Client: The target is a DUF1433 domain-containing protein from Bacillaceae.

Target sequence: MNQQTYDDETIQKAMETAESYLKNNYKDIQSVEFDDKDFTSPMGGFLVTGKINGTAKFSVSMDNNFRVGSLGRGHGFPEEKDECKDKTCDY

Starting nanobody sequence: EVQLVESGGGLVQPGRSLTLSCAASGFTVRDAEVGWYRQAPGKQRELVAAIFGERTNKADSVKGRFTISRDNAKNSIYLQMNSLRPEDTALYYCAALLLGEFGEAYWGQGTQVTVSS

Co-folded model of the target and the binder:
């Protein structure tokens, strides 16, 4: 198990990055709620989880440089923006 | 259903090379974030190298010496370890993070690497 501990400011930046990634790359992101848990990833970096629009769950992985790796999407998650389908939009 | 099986560990002399392999089943390695971790006796498990989206992360201690790769056709993950040192001695684990609503990590049983003269 990776026991790297991040301070609150670093975790907050990971959360803000996940929200920015979602809003810039996906349609109809109206609200983002974060789970109340430790977002330190067991694989290193961050695994930020929560739900959007009160309903659709997500998981966002990112490295220690706050670059998103992958998005796991729950049921009802909005589609990717058309302009972001070929290349991830900036976040 | 999800399984990760490591192989390729052994006893090697310092300065030599070793390739670890990890055969995955129950998921497609291309679709997961995958990595190699190690645990020496009395120490916590640490990241060695991982494929993170389209990027690779490595521990500072292995930069320039270890390379992670994957072969999607064989559904396998590899760790090429060059210029091995005694401090690389550890049980090496293959791991995968399968993302969905929550993200879930899976671990192999480990393969022992011992670097000793």
């Amino acid at each position: 198990m990776n026991q790297q501990t991040y301070d609150d400011e670093t975790i907050q930046k990971a959360m803000e990055t996940a929200e920015s990634y979602l809003k810039n790359n996906y349609k109809d992101i109206q609200s983002v709620e974060f789970d109340d848990k430790d977002f330190t990833s067991p694989m290193g970096g961050f695994l930020v989880t929560g739900k959007i629009n009160g309903t659709a769950k997500f998981s966002v992985s990112m490295d220690n440089n706050f670059r998103v790796g992958s998005l796991g999407r729950g049921h009802g998650f909005p589609e990717e923006k058309d302009e972001c389908k070929d290349k991830t939009c900036d976040y | 259903e999800v399984q990760l099986v490591e192989s390729g560990g052994g006893l090697v002399q310092p300065g030599r090379s070793l390739t670890l392999s990890c055969a995955a089943s129950g998921f497609t390695v291309r679709d997961a974030e995958v990595g190699w971790y190690r645990q020496a006796p009395g120490k916590q498990r640490e990241l060695v190298a991982a494929i993170f989206g389209e990027r690779t992360n490595k521990a500072d201690s292995v930069k320039g010496r270890f390379t992670i790769s994957r072969d999607n056709a064989k559904n396998s993950i590899y760790l090429q370890m060059n210029s091995l040192r005694p401090e690389d001695t550890a049980l090496y684990y293959c791991a995968a993070l399968l993302l969905g609503e929550f993200g879930e990590a899976y671990w192999g049983q480990g393969t022992q690497v011992t670097v000793s003269s």

Consultant: All the structures and binding outcomes here are computed predictions, not measurements.

Client: Numbering sequentially along each chain, the first trial makes Gly103Pro and Ala105Leu in the binder's CDR3. What happens?

Consultant: Predicted affinity is much higher, and this becomes the current lead. Pro103 rests against target Leu47 and Ser59, which glycine only grazed, while Leu105 keeps the contact with target Pro42. Binder Leu47, Ala50 and Asn57 now engage target Met43, though binder Phe52 loses some packing. Proline may stiffen the loop and leucine may fill space better, but their effects cannot be separated.

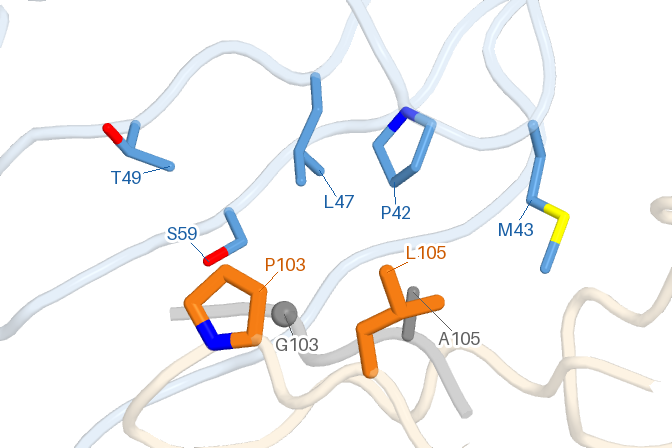
Gly103Pro and Ala105Leu near target Pro42, Leu47 and Ser59, with old side chains gray, new ones orange and target residues blue. The close-ups each come from a single predicted structure, whose polar contacts are dashed; the text follows the consensus of the predictions, so the two can differ.

Client: What about adding Leu99Thr and Leu105Met?

Consultant: That pair is inferior by the score. Binder Leu99 lies against target Leu47, Ser70 and Leu71, whereas the shorter threonine hardly reaches them. Met105 touches target Met43 as well as Pro42. Lost packing on the strands may be the cost, though either mutation could be responsible.

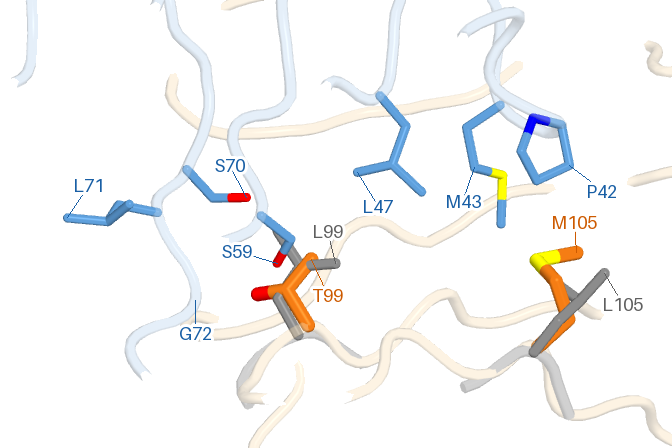
Leu99Thr and Leu105Met with target Pro42, Met43, Leu47, Ser70 and Leu71.

Client: And Arg55Asn in CDR2 with Gly100Asn in CDR3?

Consultant: They are predicted to be tolerated, leaving the current lead in place. Binder Arg55 forms a salt bridge with target Asp63 but sits near the like charge of target Arg67. Asn55 trades both for a hydrogen bond to Asp63, perhaps an even exchange. Asn100 adds a backbone hydrogen bond with target Arg73.

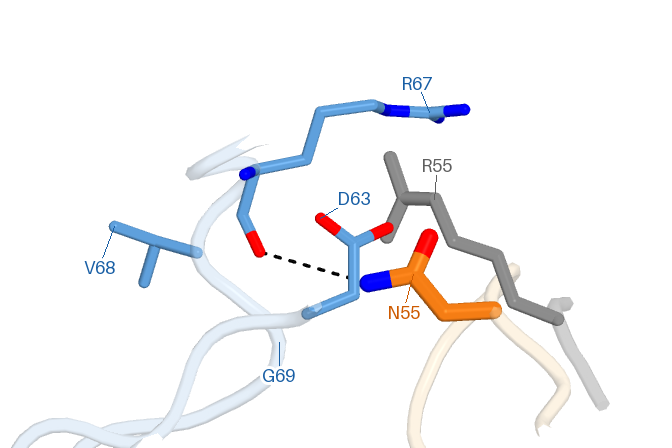
Arg55Asn beside target Asp63 and Arg67.

Client: How do Gly100Gln and Phe102Trp fare?

Consultant: Predicted affinity is about the same. Gln100 bonds backbone to backbone with target Arg73, which glycine only brushed. Trp102 gives up phenylalanine's contact with target Lys57 without finding a steady partner, and binder Glu101 leaves target Gly74. The gains and losses may cancel.

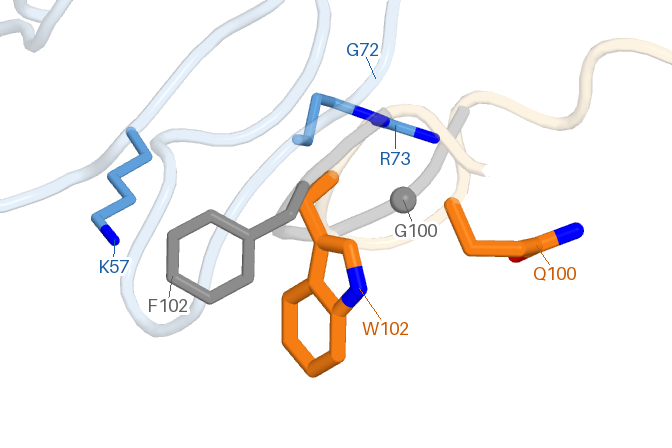
Gly100Gln and Phe102Trp near target Lys57, Gly72 and Arg73.

Client: What does Leu99Asn do alone?

Consultant: It is level with the current lead by the score. Leucine's packing gives way to hydrogen bonds with target Ser70 and the backbone of Ser59. Binder Gly100 also bonds to Ser59, while some contacts elsewhere lapse. A neutral polar group can apparently make up for the hydrophobic contact here.

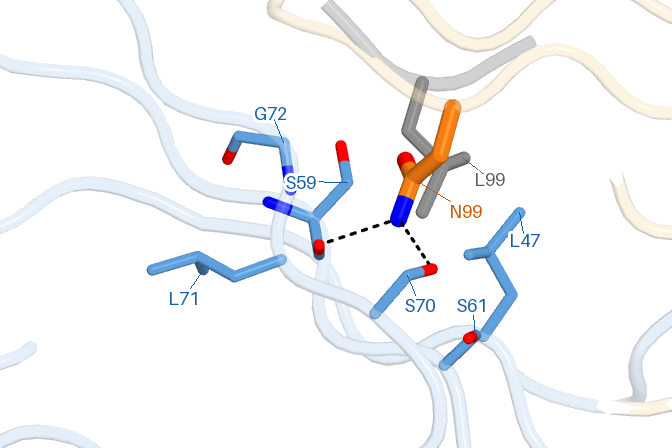
Leu99Asn among target Leu47, Ser59, Ser70 and Leu71.

Client: Suppose Glu33Gln in CDR1 is paired with Arg55Trp.

Consultant: The pair is computed to be neutral. Binder Glu33 hydrogen-bonds to target Ser61 and Ser70; glutamine keeps the Ser61 bond and leans on target Met43. Trp55 lies against target Asp63, with neither the salt bridge nor the like charge near Arg67. These binder charges seem dispensable, at least when removed together.

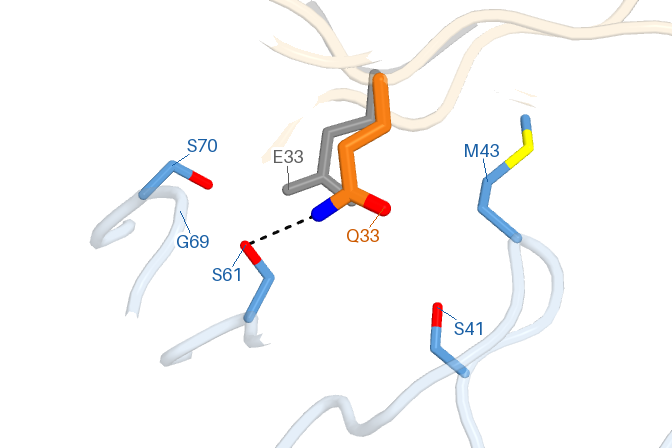
Glu33Gln with target Met43, Ser61 and Ser70.

Client: What comes of Arg55Tyr with Leu99Tyr?

Consultant: Predicted affinity is far lower. Tyr55 contacts target Arg67 but loses Asp63. Tyr99 spreads over target Leu47, Ser59, Ser70 and Gly72, while binder Glu101 and Phe102 lose their respective contacts with target Gly74 and Lys57. The bulky ring may displace the neighboring part of CDR3, but this trial isolates neither tyrosine.

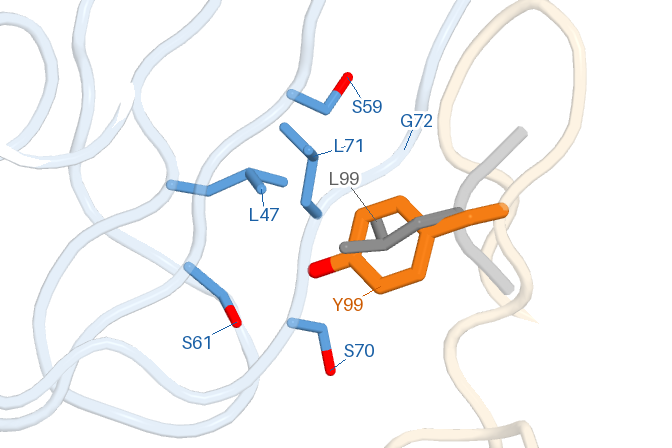
Leu99Tyr with target Leu47, Ser59, Ser70 and Gly72.

Client: And Glu33Tyr?

Consultant: It is predicted to be tolerated, with no gain. Tyrosine retains the hydrogen bond to target Ser61 and packs against it and Met43, which may offset losing the bond to Ser70. Binder Phe52 swaps a contact with target Asp63 for one with Gly69.

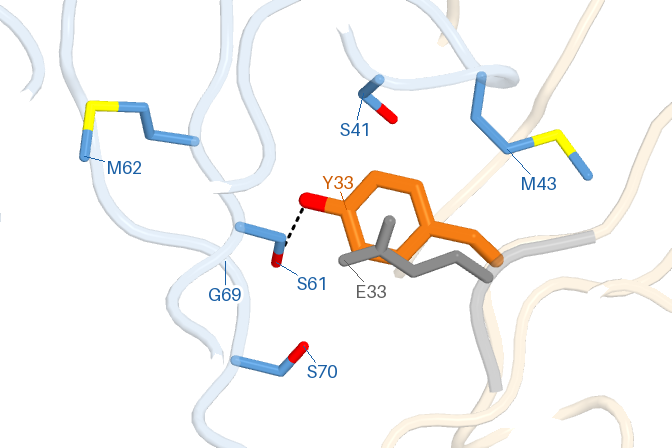
Glu33Tyr near target Met43, Ser61 and Ser70.

Client: How does Phe102Leu compare?

Consultant: Predicted affinity hardly moves. The binder's phenylalanine rests on target Lys57, and leucine scarcely reaches it, suggesting that this contact contributes little.

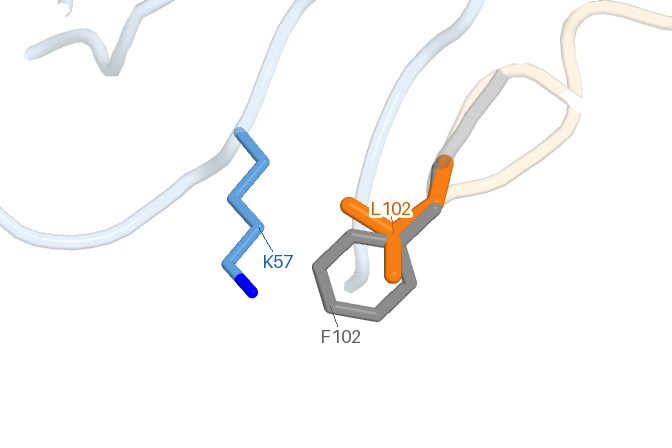
Phe102Leu beside target Lys57.

Client: What is the result for Leu99Glu?

Consultant: It is computed to be strongly unfavorable. Glutamate touches and hydrogen-bonds to target Ser70, but loses leucine's contacts with target Leu47 and Leu71. Since asparagine is tolerated, polarity alone is an unlikely cause. More plausibly, a charge is partly stripped of water without an opposite charge to pair with.

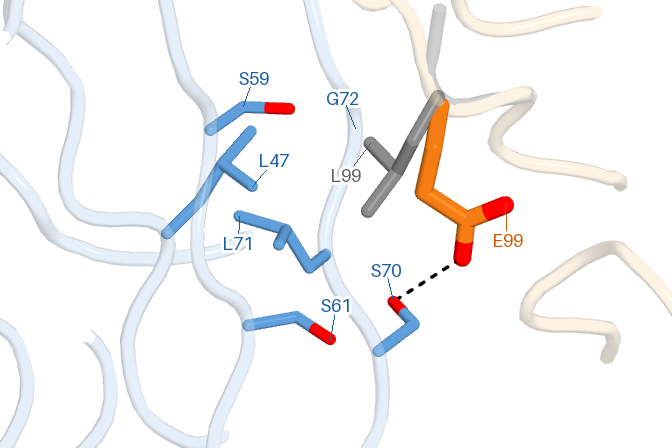
Leu99Glu among target Leu47, Ser70 and Leu71.

Client: What about Gly35Tyr in CDR1?

Consultant: That mutation is predicted to be severely damaging. Binder Gly35 sits just within reach of target Met43, and with tyrosine no reliable binding arrangement emerges. There are thus no new contacts to interpret, though the ring probably takes space that Met43 needs.

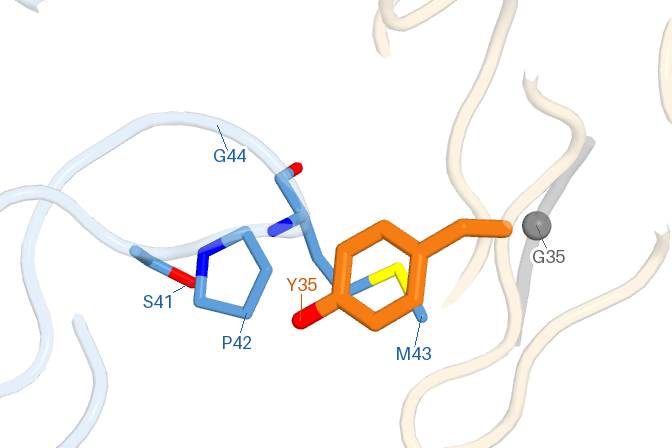
Gly35Tyr laid onto the earlier design's pose, near target Pro42, Met43 and Gly44.

Client: And Glu33Asp?

Consultant: It is superior by the score and becomes the current lead, carrying Pro103 and Leu105 forward. Aspartate keeps the hydrogen bonds to target Ser61 and Ser70 with a shorter side chain. Binder Phe52 gains target Met62 and Gly69, although binder Arg55 loses its salt bridge and Leu97 its contact with target Met43. The shorter reach may let the surfaces fit more closely.

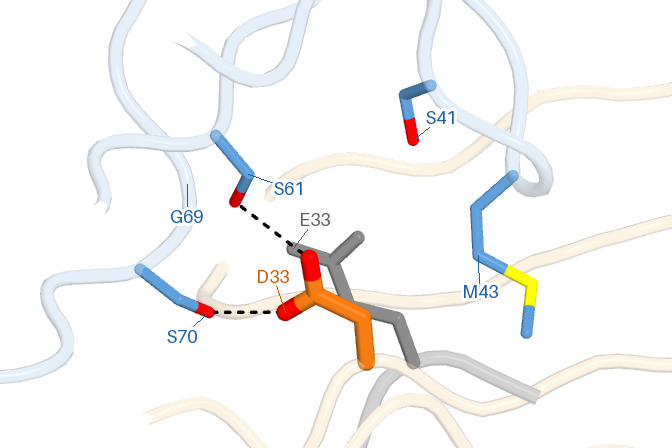
Glu33Asp with target Ser61, Gly69 and Ser70.

Client: From there, what do Phe52Asn and Gly100Leu do?

Consultant: Predicted affinity is lower. In CDR2, Phe52 spans target Met43, Met62, Asp63 and Gly69, whereas asparagine offers only a hydrogen bond to the Met43 backbone. Leu100, like glycine, merely skims target Gly72 and Arg73. Losing the ring is the likelier cause, though unproven by a paired change.

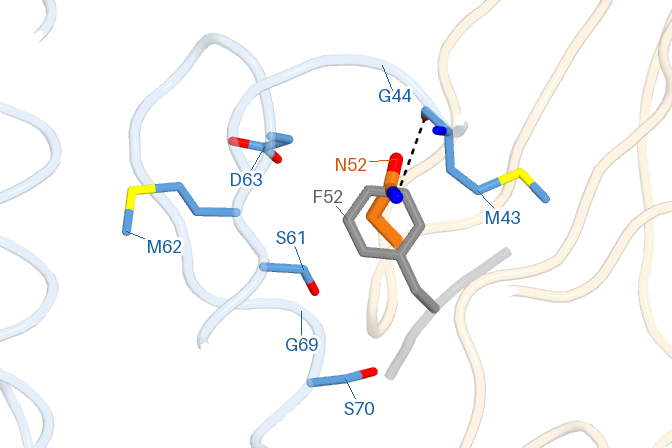
Phe52Asn among target Met43, Met62, Asp63 and Gly69.

Client: How about Asp33Ser with Arg55His?

Consultant: That variant is far inferior by the score. Ser33 touches target Met43 but lacks aspartate's bonds to Ser61 and Ser70. His55 stays against target Asp63 and Arg67 and adds a hydrogen bond to Asp63. This points toward the lost serine bonds, without excluding a cost from histidine.

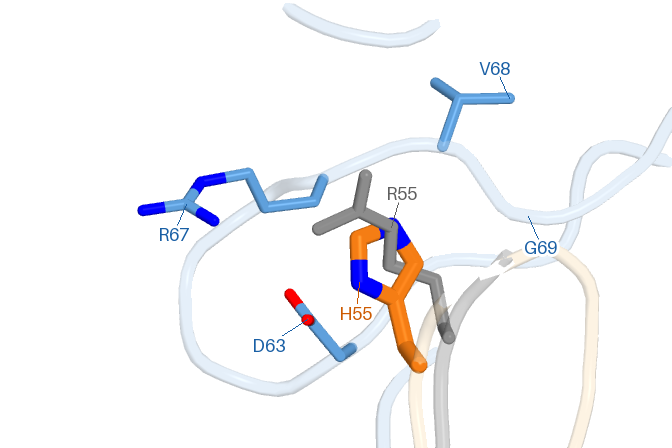
Arg55His beside target Asp63 and Arg67.

Client: What does Gly53Asp in CDR2 do?

Consultant: It is computed to be unfavorable. Glycine lightly touches target Gly69 and Ser70, and aspartate only grazes Gly69. Binder Arg55 regains its salt bridge and bonds to the backbone of target Arg67 and Val68, yet binder Phe52 comes away from target Asp63 and Gly69. Glycine may allow a loop shape that seats that ring.

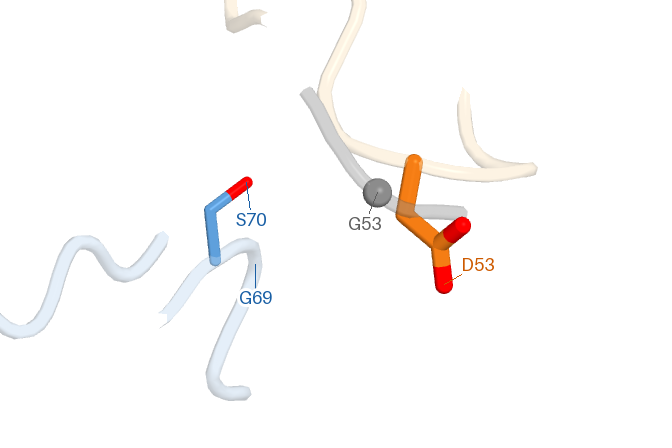
Gly53Asp near target Gly69 and Ser70.

Client: And Val34Leu with Glu101Gln?

Consultant: Together they are predicted to be tolerated, with little change. Binder position 34 has only a glancing contact with target Met43 either way. Gln101 loses target Gly74 but stays against Lys57, so a negative charge there appears unnecessary.

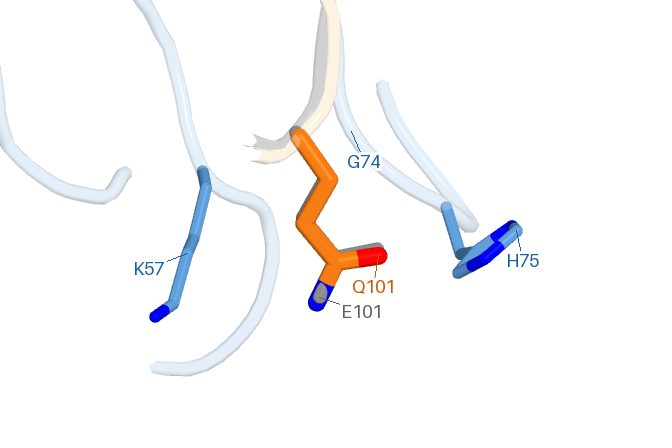
Glu101Gln with target Lys57, Gly74 and His75.

Client: What happens with Asp33Glu and Phe52Lys?

Consultant: Predicted affinity is much lower, and the binder docks differently. Glu33 meets target Ser41 and Met43 instead of Ser61 and Ser70, while Lys52 keeps only Met43 of the ring's partners. Glutamate suited the original pose earlier, so replacing the aromatic ring with a charge is the likelier reason for the shift.

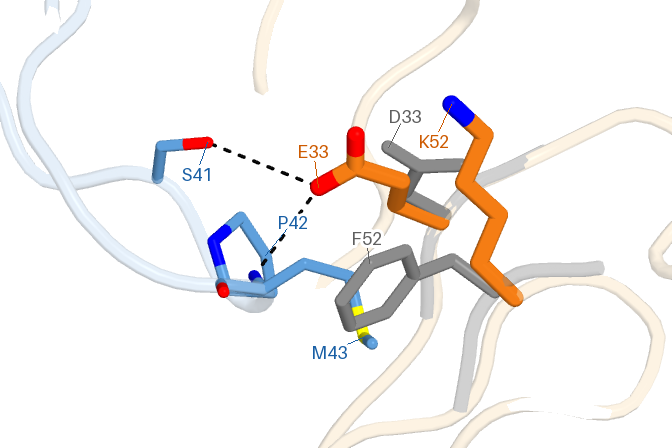
Phe52Lys and Asp33Glu near target Ser41, Pro42 and Met43, with the old binder laid onto the new pose.

Client: Which design ranks highest overall?

Consultant: The one carrying Glu33Asp, Gly103Pro and Ala105Leu. It is far superior to the start by the score, with a confidently predicted interface.

Its sequence is: EVQLVESGGGLVQPGRSLTLSCAASGFTVRDADVGWYRQAPGKQRELVAAIFGERTNKADSVKGRFTISRDNAKNSIYLQMNSLRPEDTALYYCAALLLGEFPELYWGQGTQVTVSS

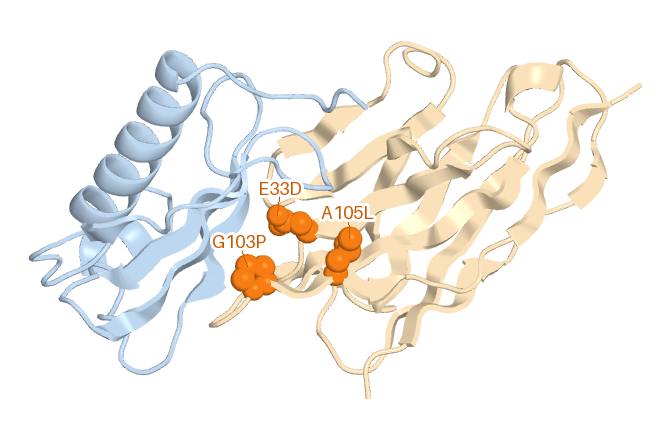
The whole final complex, with the target pale blue, the binder pale orange and side chains that differ from the start as orange spheres.

Client: So what does this target want from a binder?

Consultant: The predictions favor hydrophobic packing around the target's Pro42 and Met43 loop, supplied by binder Leu47, Ala50, Phe52, Leu97 and Leu105, with Gly35 apparently leaving room. Pro103, against target Leu47, is favored together with Leu105.

On the target's strands, they favor a hydrogen-bond partner for Ser61 and Ser70 at binder position 33, with aspartate the best tried, alongside an aromatic Phe52 and a glycine at 53. Binder position 99 accepts leucine or neutral asparagine, while 55, 100, 101 and 102 allow some variation.

They argue against bulk at binder position 35 and negative charge at 53 or 99. Less certainly, because the evidence comes from paired mutations, they also disfavor serine at 33, polar or charged replacements at 52, and threonine or tyrosine at 99.